# A nanobody interface with a Streptomyces DUF4873 protein

The target is a DUF4873 domain-containing protein from Streptomyces.

Target sequence: MAKDYESEAHVVIDGEEFPVYARFTIYLGDGIKEWHGTLAADEPGLGFRLVSADHAQLRMPDGKEGAVLATRADSGGLISFTGTGPAPV

Starting nanobody, numbered sequentially along the chain: EVQLQESGGGLVQAGGSLRLSCAASGRTPLIFTTGWFRQAPGKEREFVAEIRWLSGITYYADSVKGRFTISRDNAKNTVYLQMNSLKPEDTAVYYCAAILFGDTPFDYWGQGTQVTVSS

Backbone model:
């Protein structure tokens, strides 16, 4: 079973916040919750910085955070990521 | 996908001001940047200003720096161009245009709004 989410959000790296638009899916199967998606970001250099970061959080408008690992950043401002802990919902 | 509608054009005296609006509908959170371009009679279309939708970072053509200000209102999905200290050479049809996330060139254009600056 999968459930889709999309929202305005922020990415937090080293205490700095950057606005993004997040689209992600939470998979509820086998007793393991996995989540992954894309971030739209127009801050220059954020994709590279996020791919290089050891620790990054996705912060939702209600303040909930989930740890993320960026796996790919393209030149058009789209960043692919996987969740590395509980989803922020 | 995205649809853009300009408004706010008109006739104004030199030294005056106008504010143009570009309202976006559709998947507006997917817009990477929105820009303003203008085309005077007999001239090529030229860049005026652009604003990054999420971060708010702005860029301006040299000919309008200090006189024009681009801004956005995310709640209304609208981008504004405040034009101050207008000159007759600013007379043109002004177009808003957008690039969506995913590295697409300016593929989405409004119909244009006429700005006429008289002496």
């Amino acid at each position: 079973m999968a459930k889709d989410y999309e929202s305005e959000a922020h990415v937090v790296i080293d205490g700095e916040e950057f606005p993004v638009y997040a689209r992600f899916t939470i998979y509820l199967g086998d007793g393991i919750k996995e989540w992954h998606g894309t971030l739209a970001a127009d801050e220059p250099g954020l994709g590279f910085r996020l791919v290089s970061a050891d620790h990054a959080q996705l912060r939702m408008p209600d303040g909930k955070e989930g740890a993320v690992l960026a796996t790919r950043a393209d030149s058009g401002g789209l960043i692919s990521f996987t969740g590395t802990g509980p989803a922020p919902v | 996908e995205v649809q853009l509608q300009e408004s706010g054009g008109g006739l104004v005296q030199a030294g005056g001001s106008l504010r143009l609006s570009c309202a976006a509908s559709g998947r507006t959170p997917l817009i990477f940047t929105t820009g303003w371009f203008r085309q005077a009679p007999g001239k090529e279309r030229e860049f005026v200003a652009e604003i990054r939708w999420l971060s708010g970072i702005t860029y301006y053509a040299d000919s309008v720096k200090g006189r024009f200000t681009i801004s956005r209102d995310n709640a209304k999905n609208t981008v504004y161009l405040q034009m101050n200290s207008l000159k007759p050479e600013d007379t043109a049809v002004y177009y808003c245009a957008a690039i969506l996330f995913g590295d697409t060139p300016f593929d989405y254009w409004g119909q244009g709004t006429q700005v006429t600056v008289s002496s």

All structures and binding outcomes here are computed predictions, not laboratory measurements.

## The binder's CDR3 loop

What does aspartate in place of the binder's Pro105 do?

Result: Predicted affinity rises, and this variant becomes the current lead. Neither residue makes lasting contact with the target, so the contacts do not explain the gain.

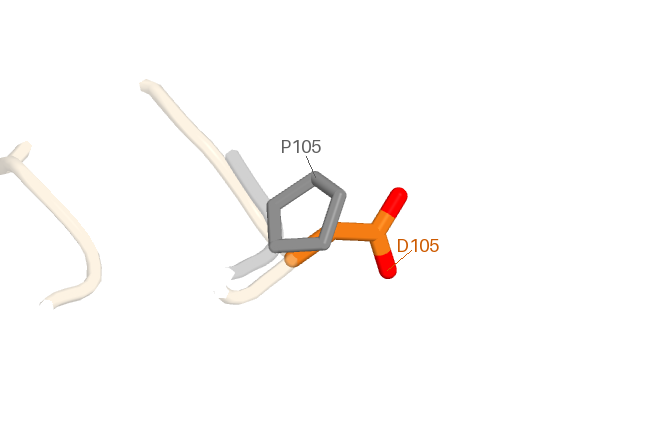
Aspartate (orange) in place of Pro105 (gray), with no target residue (blue in other close-ups) near enough to draw. Only one of the repeated predictions is pictured each time, with dashes for its possible hydrogen bonds; the text counts only contacts that most of the models share.

## Around the target's Ala40 and Asp42

What about proline in place of Leu30, with phenylalanine in place of Arg52?

Result: Predicted binding is much weaker. In the current lead, Leu30 rests against the target's Tyr21 and Ala40, while Arg52 touches the target's Asp42 and hydrogen-bonds to its backbone. The variant cannot be placed reliably, and either change could be responsible.

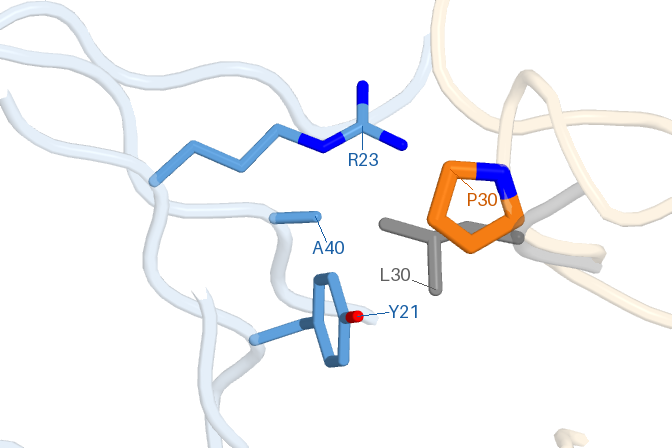
Proline in place of Leu30, with target residues Tyr21, Arg23 and Ala40.

How does the binder take lysine in place of Arg52 and tryptophan in place of Phe101?

Result: A large predicted loss, with no dependable binding position. Phe101 lies against the target's Ala40, Ala41, Asp42, Gly77 and Leu78. Tryptophan may be too bulky there, though lysine could also contribute.

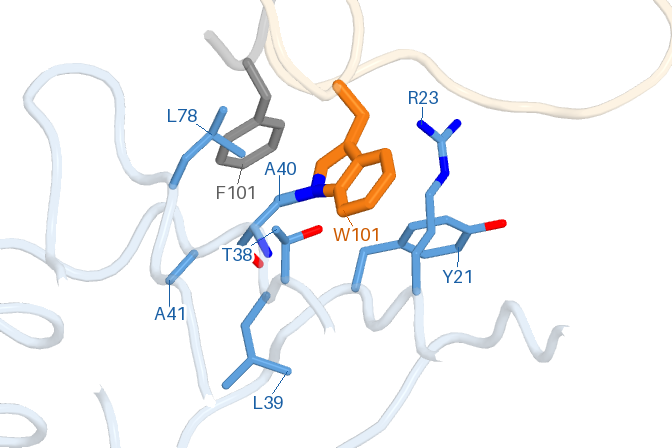
Tryptophan in place of Phe101, near target residues Tyr21, Ala40 and Leu78.

And tryptophan in place of Phe101 with phenylalanine in place of Asp103?

Result: Predicted affinity again falls steeply, and the placement is uncertain. Asp103 only grazes the target's Gly76, so suspicion falls on the shared tryptophan, although neither variant isolates it.

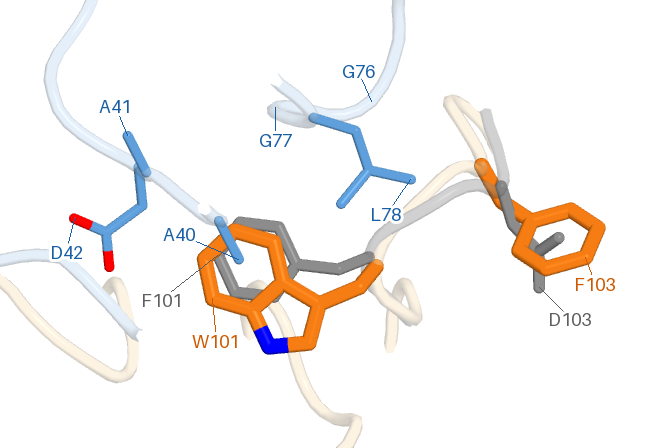
Tryptophan and phenylalanine in place of Phe101 and Asp103, near target residues Ala40, Gly76 and Leu78.

What follows from aspartate in place of Phe32 and histidine in place of Ser55?

Result: The modelled interaction gets far weaker, leaving no trustworthy arrangement. Both original residues meet the target's Asp42, with Ser55 hydrogen-bonding through backbone and side chain. The new aspartate might repel that carboxylate, and histidine might crowd it.

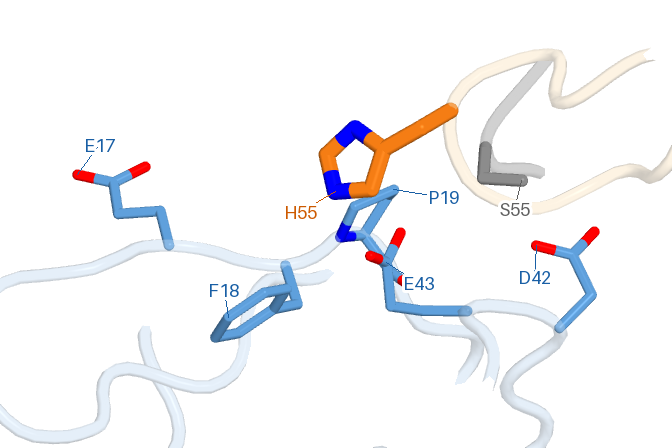
Histidine in place of Ser55, overlaid on the earlier pose near target residues Pro19, Asp42 and Glu43.

How do proline in place of Leu54 and valine in place of Ser55 fare?

Result: The variant is predicted to bind much more weakly, with no clear docking position. Leu54 contacts the target's Pro19, Val20 and Asp42, and its backbone hydrogen-bonds to that aspartate. Proline has no backbone NH and valine no hydroxyl, so both plausibly remove hydrogen bonds.

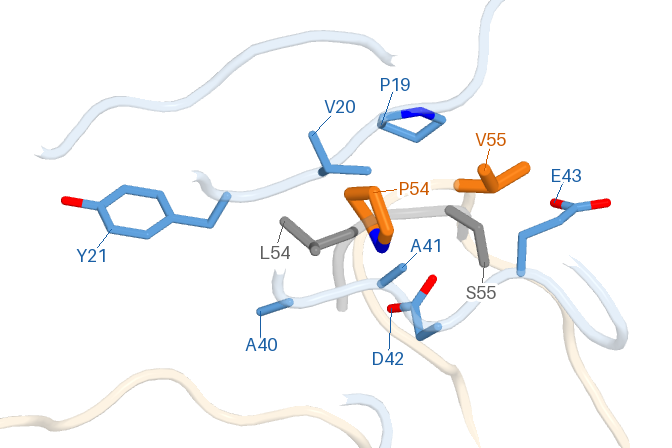
Proline and valine in place of Leu54 and Ser55, overlaid on the earlier pose near target residues Pro19, Val20 and Asp42.

What happens with arginine in place of both Phe32 and Trp53?

Result: Predicted binding is stronger, and both changes join the current lead. Position 32 still touches the target's Asp42, and position 53 keeps its backbone hydrogen bond to it. Arg53 adds a salt bridge to the target's Glu8, while the binder's Pro29 takes over from Leu30 against the target's Tyr21. Positive charge may suit this acidic area, but neither arginine can be credited alone.

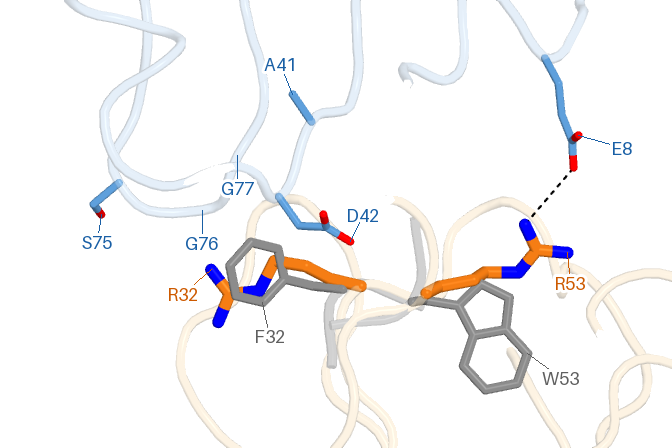
Arginines in place of Phe32 and Trp53, near target residues Glu8, Asp42 and Gly76.

What about tyrosine in place of Arg52 and glutamine in place of Leu100?

Result: A predicted gain, so both are carried forward. Tyr52 leans on the target's Asp42 as arginine did, and Gln100, like leucine, only brushes the target's Gly76. The binder's Thr104 now meets the target's Ser75, which may reflect a better-seated CDR3, though the contributions of the changes cannot be separated.

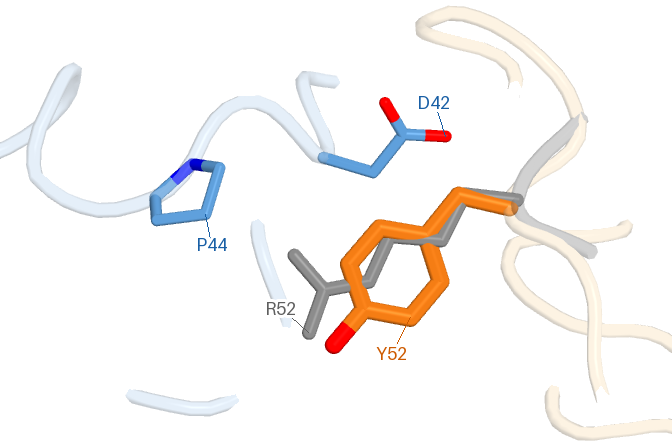
Tyrosine in place of Arg52, with target residues Asp42 and Pro44.

What does tyrosine in place of Phe101 do?

Result: Predicted affinity falls sharply. Phenylalanine's fit between the target's Ala40 and Leu78 gives way to an unreliable complex. The only addition is a hydroxyl, suggesting that this largely nonpolar patch lacks the room or a hydrogen-bonding partner for it.

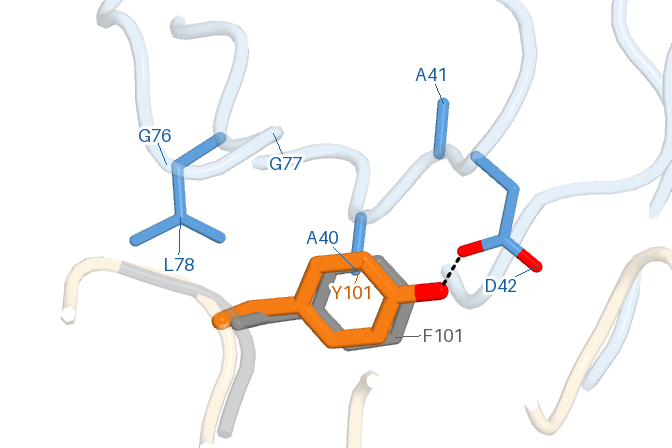
Tyrosine in place of Phe101, near target residues Ala40, Gly77 and Leu78.

How does arginine in place of Ser55 fare?

Result: The modelled interaction gets much weaker, and the binder's position becomes uncertain. Although arginine complements the charge of the target's Asp42, serine's small size and hydrogen-bond geometry seem to matter more.

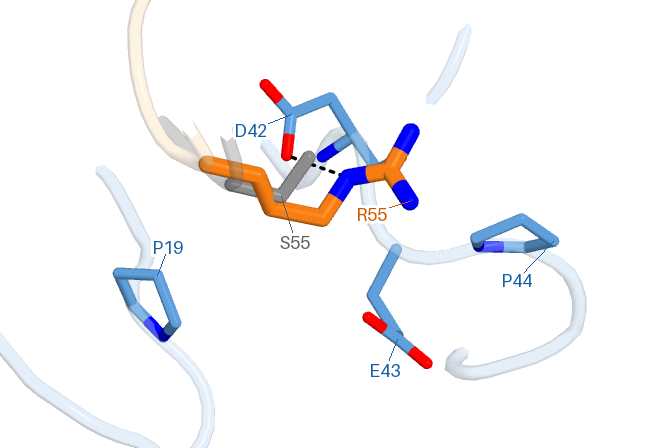
Arginine in place of Ser55, near target residues Asp42, Glu43 and Pro44.

## The target's Gly76, Arg23 and nearby surface

What happens with glutamate in place of Asp103?

Result: Predicted binding is about the same, and the current lead keeps aspartate. Both acids merely skim the target's Gly76, so the extra length appears to reach nothing useful.

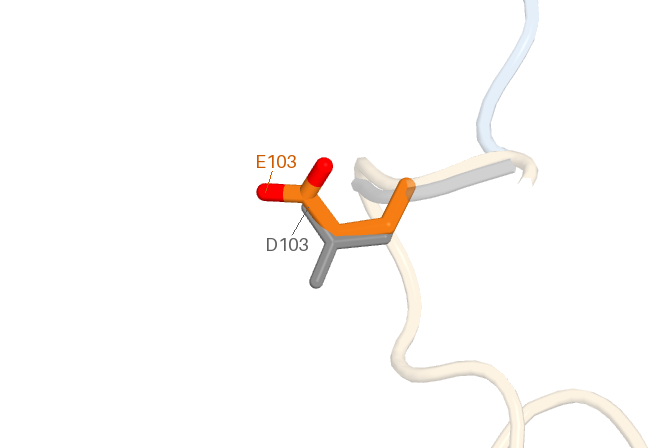
Glutamate in place of Asp103, with no target residue near enough to draw.

What about isoleucine in place of Leu30?

Result: The variant is predicted to bind more weakly. In the current lead, Leu30 lies against the target's Arg23, which isoleucine hardly reaches, perhaps because it branches closer to the backbone. A contact gained between the binder's Arg32 and the target's Asp42 evidently does not compensate.

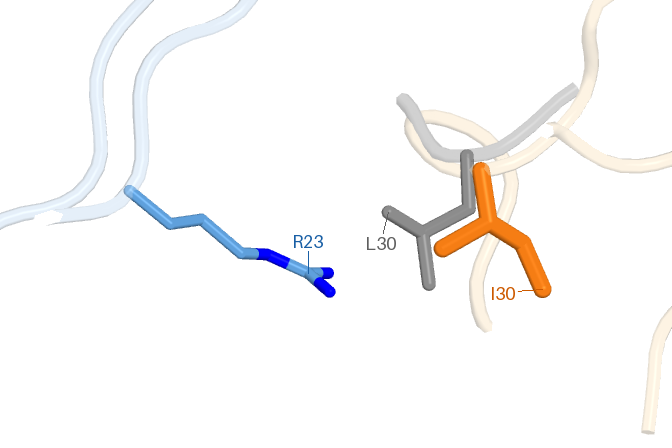
Isoleucine in place of Leu30, with the target's Arg23.

What if isoleucine in place of Leu30 comes with arginine in place of Gly102?

Result: A large predicted loss. Position 30 shifts from the target's Arg23 to its Tyr21. Arg102 keeps glycine's backbone hydrogen bond with the target's Gly76 and adds contact with its Leu78. The loss exceeds that from isoleucine alone, implicating arginine, but the contacts do not show why. The loop may need glycine's conformational freedom.

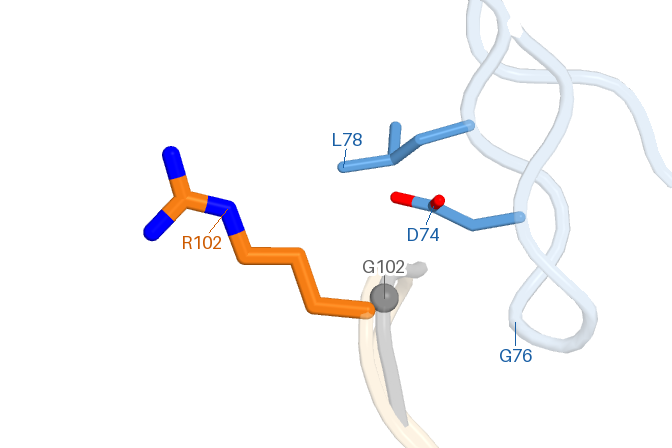
Arginine in place of Gly102, with target residues Asp74, Gly76 and Leu78.

How do phenylalanine in place of Tyr52 and valine in place of Gly102 fare?

Result: Predicted binding is far weaker, with no reliable placement. One change removes a hydroxyl from the ring beside the target's Asp42, and the other adds a branched side chain where the backbone bonds to the target's Gly76. Either could matter.

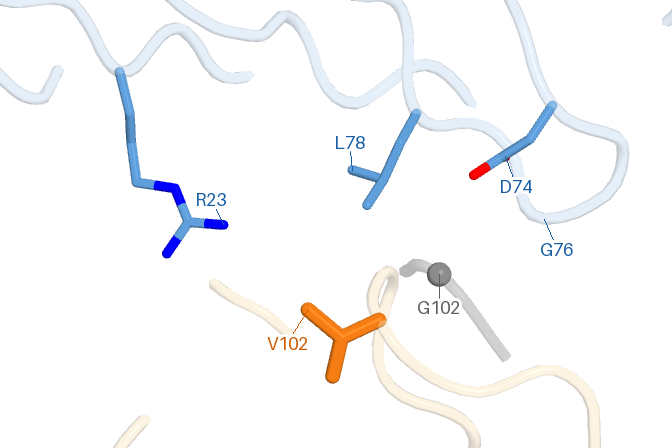
Valine in place of Gly102, near target residues Arg23, Gly76 and Leu78.

What comes of threonine in place of Leu54 and aspartate in place of Gly102?

Result: Predicted affinity drops a long way, leaving the new contacts uncertain. Threonine offers less nonpolar surface than leucine for the target's Pro19 and Val20, while aspartate might strain the loop beside the target's Gly76.

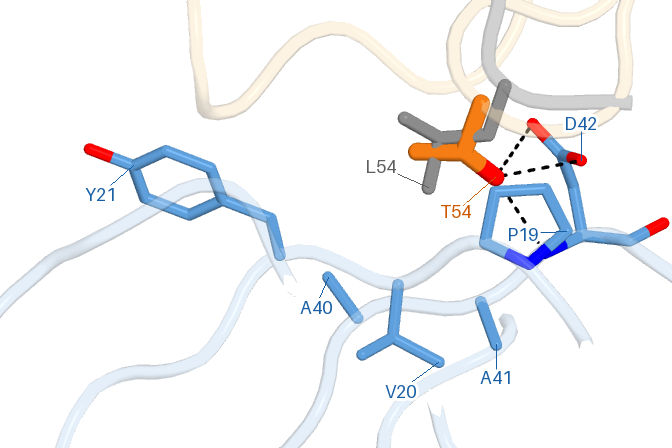
Threonine in place of Leu54, near target residues Pro19, Val20 and Asp42.

What about phenylalanine in place of Tyr52 and leucine in place of Phe101?

Result: The modelled interaction gets far weaker. Phe52 still touches the target's Asp42, but Leu101 meets only the target's Tyr21 and Ala40, giving up most of the ring's patch. The binder's Thr104 also leaves the target's Ser75. These losses probably outweigh the contacts that binder residues Leu30, Arg32 and Arg53 regain with target residues Tyr21, Asp42 and Glu8, respectively, though neither change is isolated.

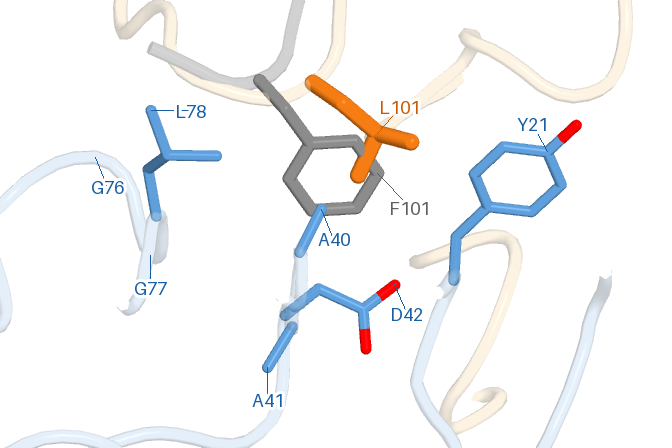
Leucine in place of Phe101, near target residues Tyr21, Ala40 and Leu78.

## The whole interface

The best design carries aspartate in place of Pro105, arginines in place of Phe32 and Trp53, tyrosine in place of Arg52 and glutamine in place of Leu100. It is predicted to bind much more tightly than the starting nanobody.

Final sequence: EVQLQESGGGLVQAGGSLRLSCAASGRTPLIRTTGWFRQAPGKEREFVAEIYRLSGITYYADSVKGRFTISRDNAKNTVYLQMNSLKPEDTAVYYCAAIQFGDTDFDYWGQGTQVTVSS

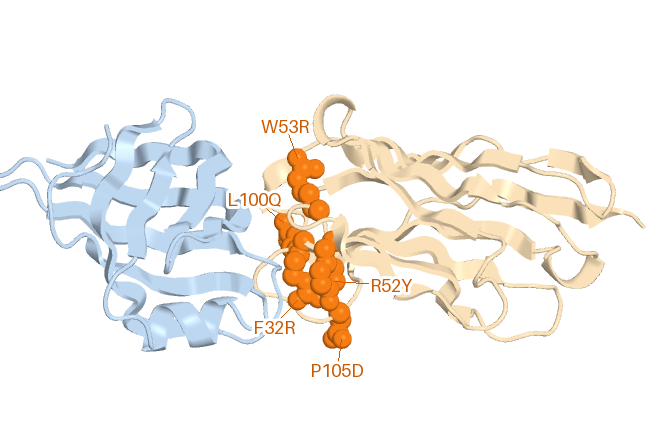
The final complex, with the target pale blue, the binder pale orange and the changed side chains as orange spheres.

The predictions favor a binder that surrounds the target's Asp42 with backbone hydrogen bonds from CDR2 positions 53 to 55 and a small hydroxyl side chain at 55. Nonpolar Leu54 and Ile57 cover the target's neighboring Pro19, Val20 and Pro44. In CDR3, they favor phenylalanine at 101, between the target's Ala40 and Leu78, and glycine at 102, bonded to the backbone of the target's Gly76. In CDR1, leucine at 30 suits the target's Arg23, while Pro29 meets the target's Tyr21 and Arg27 forms a salt bridge with the target's Glu6.

The predicted gains come around this core: aspartate at 105, arginines at 32 and 53 together, and tyrosine at 52 paired with glutamine at 100. Their causes are less certain, and Arg53's salt bridge is absent from the final model. The predictions argue against tyrosine at 101, arginine at 55 and isoleucine at 30. On the less direct evidence of paired changes, they also discourage resizing Phe101, replacing Leu54 or giving Gly102 a side chain.